Side-chain swaps in a nanobody against a DUF4258 domain-containing protein

The target is a DUF4258 domain-containing protein from Bacteroidota: MTFLKRLKFYGFGFGLGLMIVYALFGTRSCVTPNEQKMQELVFQQFQLSEKAKCKLICLRKNEQLLKIELRHFEVNYDVSDVHKKPCGEYFIQPKKEFTSSYNYKLVMRDCDTITRIDDISITSSTTCTCQ

The starting binder is a nanobody, numbered sequentially along its chain: QVQLVESGGGLVQAGGSLRLSCAASGITIINYFVGWYRQAPGKERELVAGIFVRDGSTYYADSVKGRFTISRDNAKNTVYLQMNSLKPEDTAVYYCAALGPNFSTPDYWGQGTQVTVSS

Co-folded model of the target and the binder:
């Protein structure tokens, strides 16, 4: 009796604790570390290299549209060098469900308060002569 | 609750015109990029035209430039796509989407409207 009564009270407290955690955090989405990093990179001020500027013009896009489209992109950590000096290097590609929707990839550098865009790689047959 | 409702699709002969409407409720679209995306059978969804509602700057895919015109009516919380000189290649389901600058807001998508262009 006393053991079973204690078990019921512990179960009630655990269940109530789970309900409180769920109520406070249950609508918190599955924000992955990848999505969090993408947000950090996009919220920073962009500095485009001359090569990246030329590529963006070839795509007929501007920085404002680029920031909107990056909602559909992800970090490819397999090829990124996040410890690269002086700024971490991040290779950015369309998410799996958007690979046919976007014809470019990016090389970004995370310089704390500034995101440098070193290059934009155009993956279609579009001819673009940039240095 | 947020809704984007597309209207104005239908069947039209090649060379004809249609006007699509995207009416938003539950959000005010002034701070959004509103885009028209299309998806043909067996193909992935592509952006064909978009507008930054606040400043009116626009984007057009090369395949529709000069034929399609995107516009806004902020009083009606609505974005329009005027489609002229339609081609059979324009046949697709057309979706309206509202995308904010803040990644923490979700993408908002309409249910789509069918556009069919016959030869």
């Amino acid at each position: 009796m006393t053991f079973l009564k204690r078990l019921k009270f512990y179960g009630f407290g655990f269940g109530l604790g789970l309900m409180i955690v769920y109520a406070l955090f249950g609508t918190r989405s599955c924000v992955t570390p990848n999505e969090q990093k993408m947000q950090e990179l996009v919220f920073q001020q962009f500095q485009l290299s001359e090569k990246a500027k030329c590529k963006l013009i070839c795509l007929r896009k501007n920085e404002q549209l680029l920031k909107i489209e990056l909602r559909h992109f992800e970090v490819n950590y397999d090829v990124s060098d996040v410890h690269k000096k002086p700024c971490g290097e991040y290779f950015i590609q369309p998410k799996k469900e958007f690979t046919s929707s976007y014809n470019y990839k990016l090389v970004m550098r995370d310089c704390d308060t500034i995101t440098r865009i070193d290059d934009i790689s155009i993956t279609s047959s579009t001819t673009c002569t940039c240095q | 609750q947020v809704q984007l409702v597309e209207s104005g699709g239908g069947l039209v002969q090649a060379g004809g015109s249609l006007r699509l409407s995207c009416a938003a409720s539950g959000i005010t679209i002034i701070n959004y990029f509103v885009g028209w995306y299309r998806q043909a059978p067996g193909k992935e969804r592509e952006l064909v035209a978009g507008i930054f509602v606040r400043d009116g700057s626009t984007y057009y895919a090369d395949s529709v430039k000069g034929r399609f015109t995107i516009s806004r009516d902020n009083a009606k919380n609505t974005v329009y796509l005027q489609m002229n000189s339609l081609k059979p290649e324009d046949t697709a389901v057309y979706y309206c989407a509202a995308l904010g600058p803040n990644f923490s807001t979700p993408d908002y998508w309409g249910q789509g409207t069918q556009v069919t262009v016959s030869s």

All structures and binding outcomes here are computer predictions, not measurements.

With D to E at position 55 and F to R at position 103, the starting binder is predicted to bind far less avidly. Its F103, in CDR3, lies against target M38, Q39, V42, L70 and R71, while its D55 only grazes target Q64. The variant cannot be placed reliably, plausibly because arginine brings a positive charge into a partly nonpolar site beside target R71.

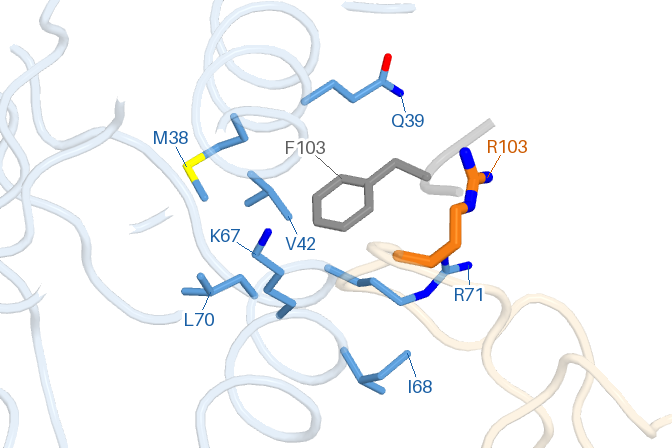
F (gray) to R (orange) at binder position 103, overlaid on the earlier pose, with target residues including V42, L70 and R71 in blue. Throughout, dashed lines are the polar contacts of just the one model drawn; the text counts only contacts that most of the models share.

Predicted binding after I to S at position 30 and N to G at position 102 deteriorates sharply, leaving no dependable pose. Binder I30 has no stable target contact, but N102 hydrogen-bonds through its backbone to target R71. Glycine retains those backbone atoms, so any harm from it may come from loosening the loop.

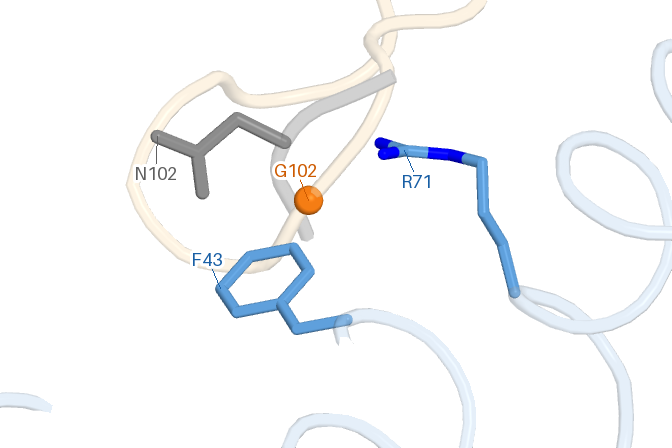
N to G at binder position 102, overlaid on the earlier pose, with target F43 and R71.

Applied to the running best, D to T at position 55 with D to Y at position 107 strongly disfavors modelled binding. Binder D107 forms a salt bridge with target R71 and a hydrogen bond to target H72. Tyrosine is bulky and uncharged, which may explain why no clear pose emerges.

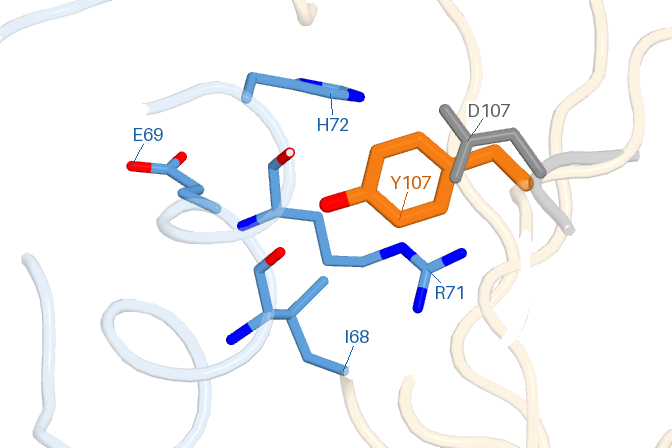
D to Y at binder position 107, overlaid on the earlier pose, with target R71 and H72.

With F to Y at position 33 and D to E at position 107, the binder is expected to bind more avidly, and this variant becomes the running best. Both positions keep their target partners: L65 and I68 for Y33, R71 and H72 for E107. In the framework, binder Y37 gains packing against target F98 and a hydrogen bond to target Y102, and the binder's L47 backbone bonds to target S101. These additions may outweigh the lost salt bridge between binder D62 and target R60.

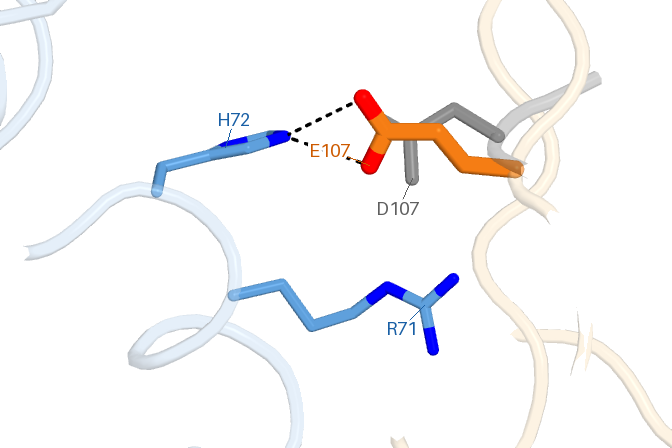
D to E at binder position 107, with target R71 and H72.

Computed binding after F to L at position 52, F to L at position 103 and S to N at position 104 deteriorates. Binder F52 rests on target Q64, L65 and I68, which leucine only brushes. Binder L103 loses target M38 and L70, although N104 settles against target F43. The leucines probably cover these helical surfaces less fully than the rings do.

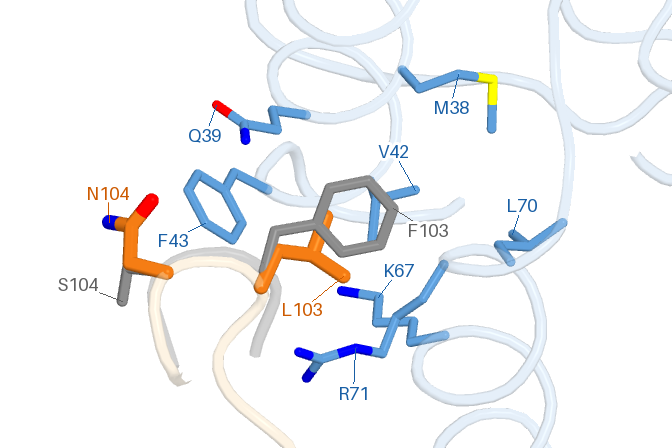
F to L at binder position 103 and S to N at 104, with target M38, F43 and L70.

Introducing P to Y at position 106 and E to S at position 107 heavily disfavors predicted binding. No reliable pose remains. Serine lacks the reach and charge with which binder E107 engages target R71 and H72, and binder P106, though hardly in contact, may help shape the loop.

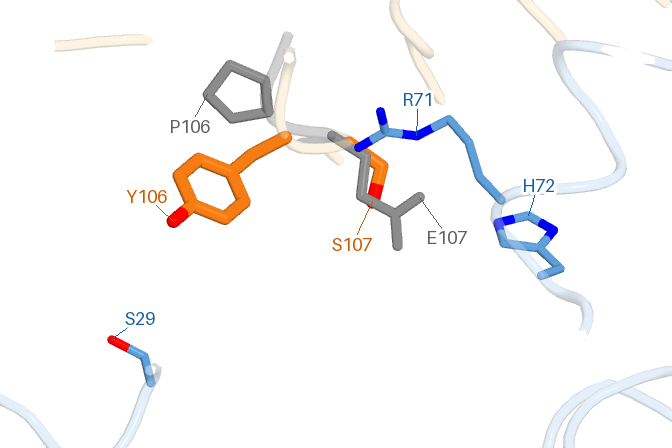
P to Y at binder position 106 and E to S at 107, with target S29, R71 and H72.

With Y to F at position 33, L to P at position 99 and F to Y at position 103, the binder is predicted to bind much less avidly. Its placement becomes uncertain. Binder L99 lies against target I68 and H72, and proline could disturb both that packing and the base of CDR3, though the hydroxyls removed at 33 and added at 103 may also matter.

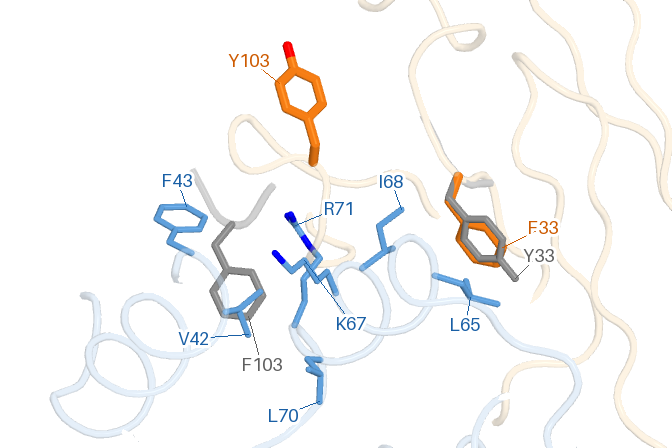
Y to F at binder position 33 and F to Y at 103, overlaid on the earlier pose, with target V42, L65, I68 and L70.

Modelled binding after S to K at position 104 and E to K at position 107 falls steeply, and the variant has no trustworthy pose. Binder S104 only skims target F43, whereas E107 pairs with target R71. Repulsion between the new K107 and that arginine is a reasonable inference.

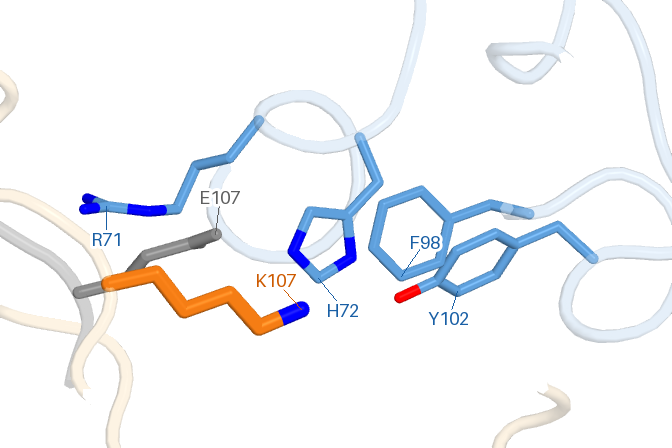
E to K at binder position 107, overlaid on the earlier pose, with target R71 and H72.

Applied to the running best, P to F at position 101 with F to E at position 103 greatly disfavors computed binding. No convincing pose is found. Glutamate might seem to suit target R71, but it probably cannot replace a ring against target M38, V42, F43 and L70. Replacing binder P101, which lightly touches target I68, may also reshape the loop.

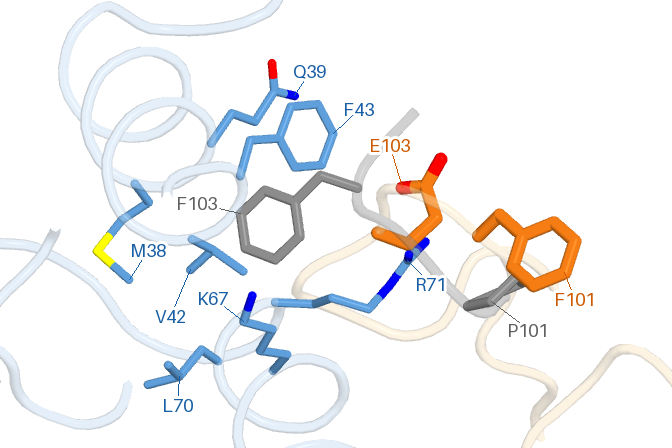
P to F at binder position 101 and F to E at 103, overlaid on the earlier pose, with target V42, L70 and R71.

With G to N at position 100 and S to N at position 104, the binder is predicted to bind more avidly, and both swaps are carried forward. Binder G100 has only marginal contact in the running best, whereas N100 makes a backbone hydrogen bond to target R71. Binder P101 now packs against target I68, and binder Y37 against target H72, while N104 merely grazes target Q39. Replacing glycine may steady CDR3.

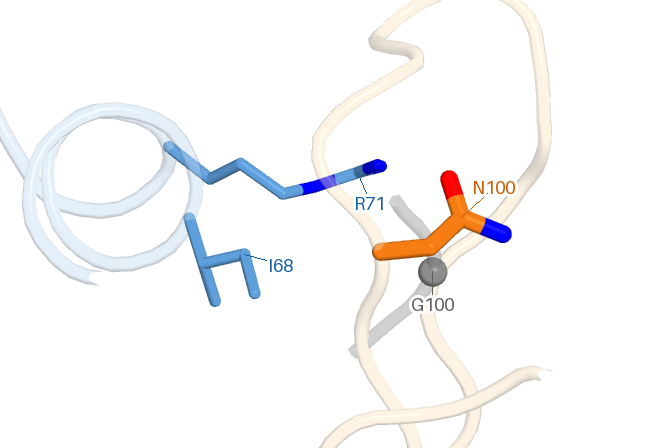
G to N at binder position 100, with target I68 and R71.

Expected binding after N to V at position 100, F to W at position 103 and T to S at position 105 improves, giving a new running best. Binder W103 keeps the old ring's partners, adds target F43 and hydrogen-bonds to the backbone of target K67, which phenylalanine's side chain cannot do. Binder V100 and S105 retain the backbone bonds to target R71. The indole is a plausible contributor, but it is not tested alone. The gain comes even though binder E107 loses its salt bridge.

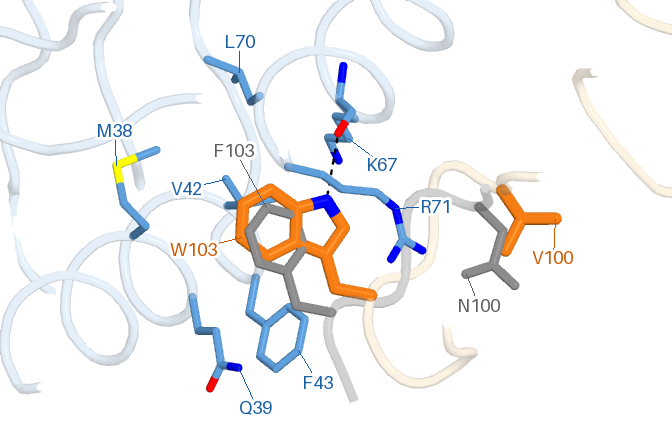
N to V at binder position 100 and F to W at 103, with target F43, K67 and R71.

Restoring starting residues, Y to F at position 33 and V to G at position 100, strongly disfavors predicted binding. Both positions keep their contacts, so these do not explain the drop. Binder Y37 loses its packing with target H72 and F98, and binder R45 its backbone bond to target E97, suggesting an indirect effect on how the framework sits.

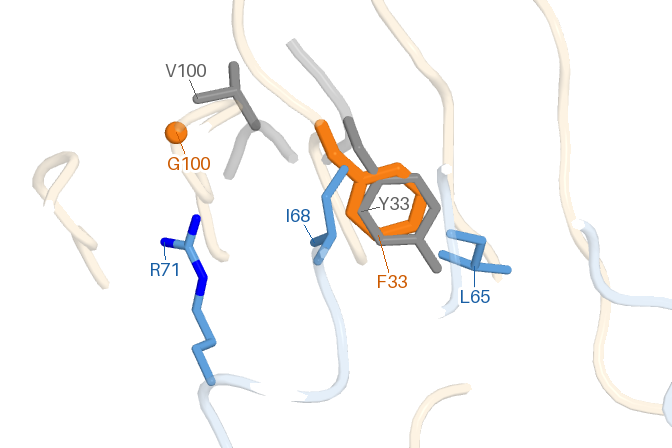
Y to F at binder position 33 and V to G at 100, with target L65, I68 and R71.

With F to T at position 52, L to F at position 99 and W to F at position 103, the binder is expected to bind less avidly. Binder T52 scarcely reaches target Q64 and I68, and binder F103 loses target V42, F43, L70 and the K67 bond while picking up E35. Binder F99 adds contact with target R71 and H72, apparently too little to compensate.

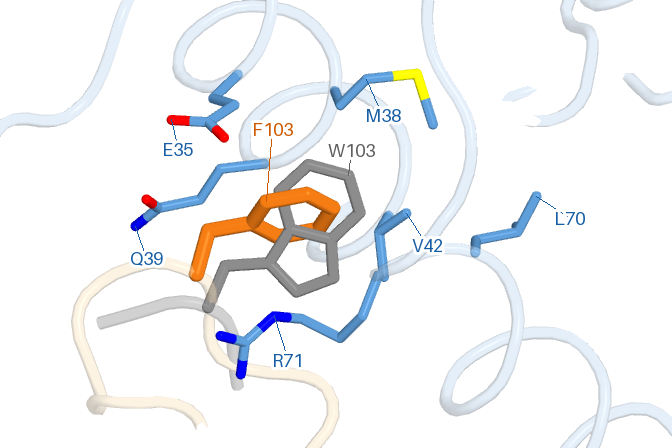
W to F at binder position 103, with the old binder overlaid on the new pose beside target E35, M38, Q39 and R71.

Computed binding after Y to W at position 33, Y to R at position 59 and S to W at position 105 deteriorates greatly. The binder adopts a different pose, in which positions 33 and 59 leave target L65. Binder W33 meets target Q39, E40 and F43, and binder R59 pairs with target E40 but lies near the like-charged K37. Position 105 loses its bond to target R71. The new residues may fit the original site poorly.

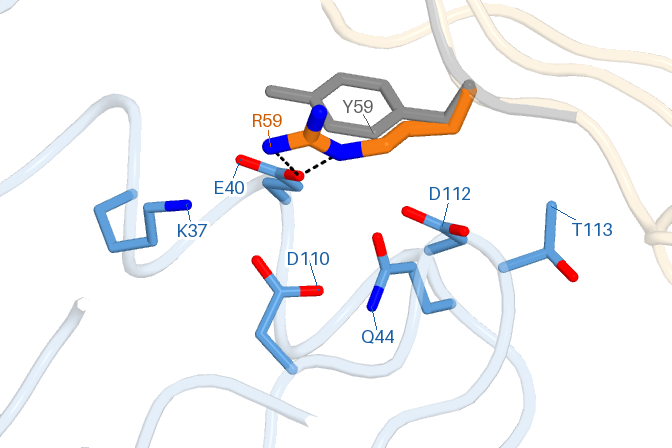
Y to R at binder position 59, with the old binder overlaid on the new pose beside target K37, E40 and D112.

Applied to the running best, P to E at position 106 with E to W at position 107 severely disfavors modelled binding, and no pose is well supported. Binder E107 hydrogen-bonds to target H72 before the swaps. An acid placed one position earlier apparently cannot make up for losing both that glutamate and the proline.

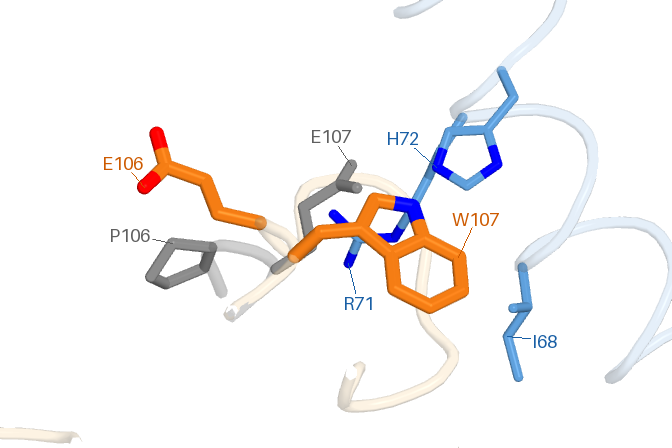
P to E at binder position 106 and E to W at 107, overlaid on the earlier pose, with target I68, R71 and H72.

With V to G at position 100 and W to F at position 103, the binder is predicted to bind less avidly. Binder F103 covers the same residues as tryptophan but lacks the bond to target K67. Binder G100 keeps the backbone bond to target R71, yet binder Y37, Y59 and P101 each lose some packing, consistent with a looser fit.

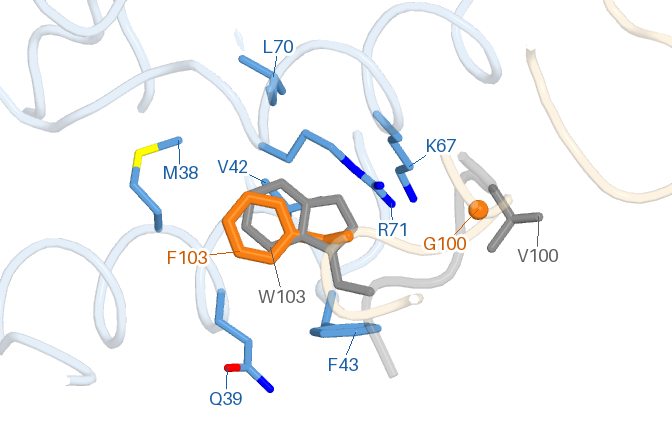
V to G at binder position 100 and W to F at 103, with target V42, K67 and R71.

Predicted binding after P to W at position 101 and E to D at position 107 deteriorates sharply. Binder position 101 moves from target Q64 and I68 to F43 and K67, and binder W103 loses its bond to that lysine. Since binder D107 keeps the bond to target H72 and regains the salt bridge with R71, the bulky W101 is the likelier cause.

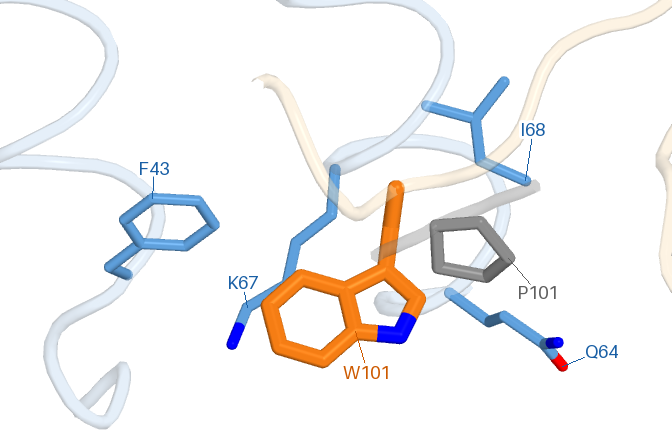
P to W at binder position 101, with target F43, Q64, K67 and I68.

The best design overall carries Y33, V100, W103, N104, S105 and E107, has a confidently modelled interface, and is predicted to bind far better than the start: QVQLVESGGGLVQAGGSLRLSCAASGITIINYYVGWYRQAPGKERELVAGIFVRDGSTYYADSVKGRFTISRDNAKNTVYLQMNSLKPEDTAVYYCAALVPNWNSPEYWGQGTQVTVSS

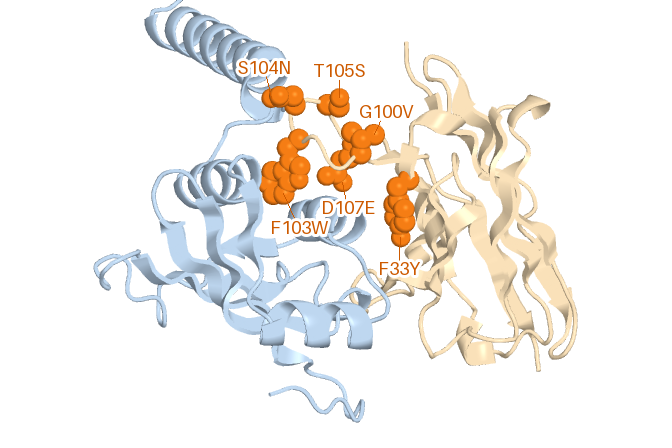
The final complex, with the target pale blue, the binder pale orange and side chains that differ from the start as orange spheres.

The predictions favor a binder that covers the target's helical surface with aromatic and nonpolar side chains, although swaps made in groups leave individual roles inferred. Binder position 103 suits a large ring, preferably tryptophan, which lies against target M38, V42, F43 and L70 and bonds to the K67 backbone. Binder Y33, F52, Y59, L99 and P101 cover the patch around target L65 and I68. The binder backbone at 100, 102 and 105 holds target R71, with residues other than glycine favored at 100 and 102. Position 107 suits an acid that reaches target H72, even without a salt bridge. Framework residues Y37, E44 to L47 and W109 extend the interface along target E97 to Y102.

The predictions disfavor variants with charged or smaller residues at binder position 103, nonaromatic residues at 52, a nonacidic residue at 107, proline at 99, or large rings in place of the prolines at 101 and 106.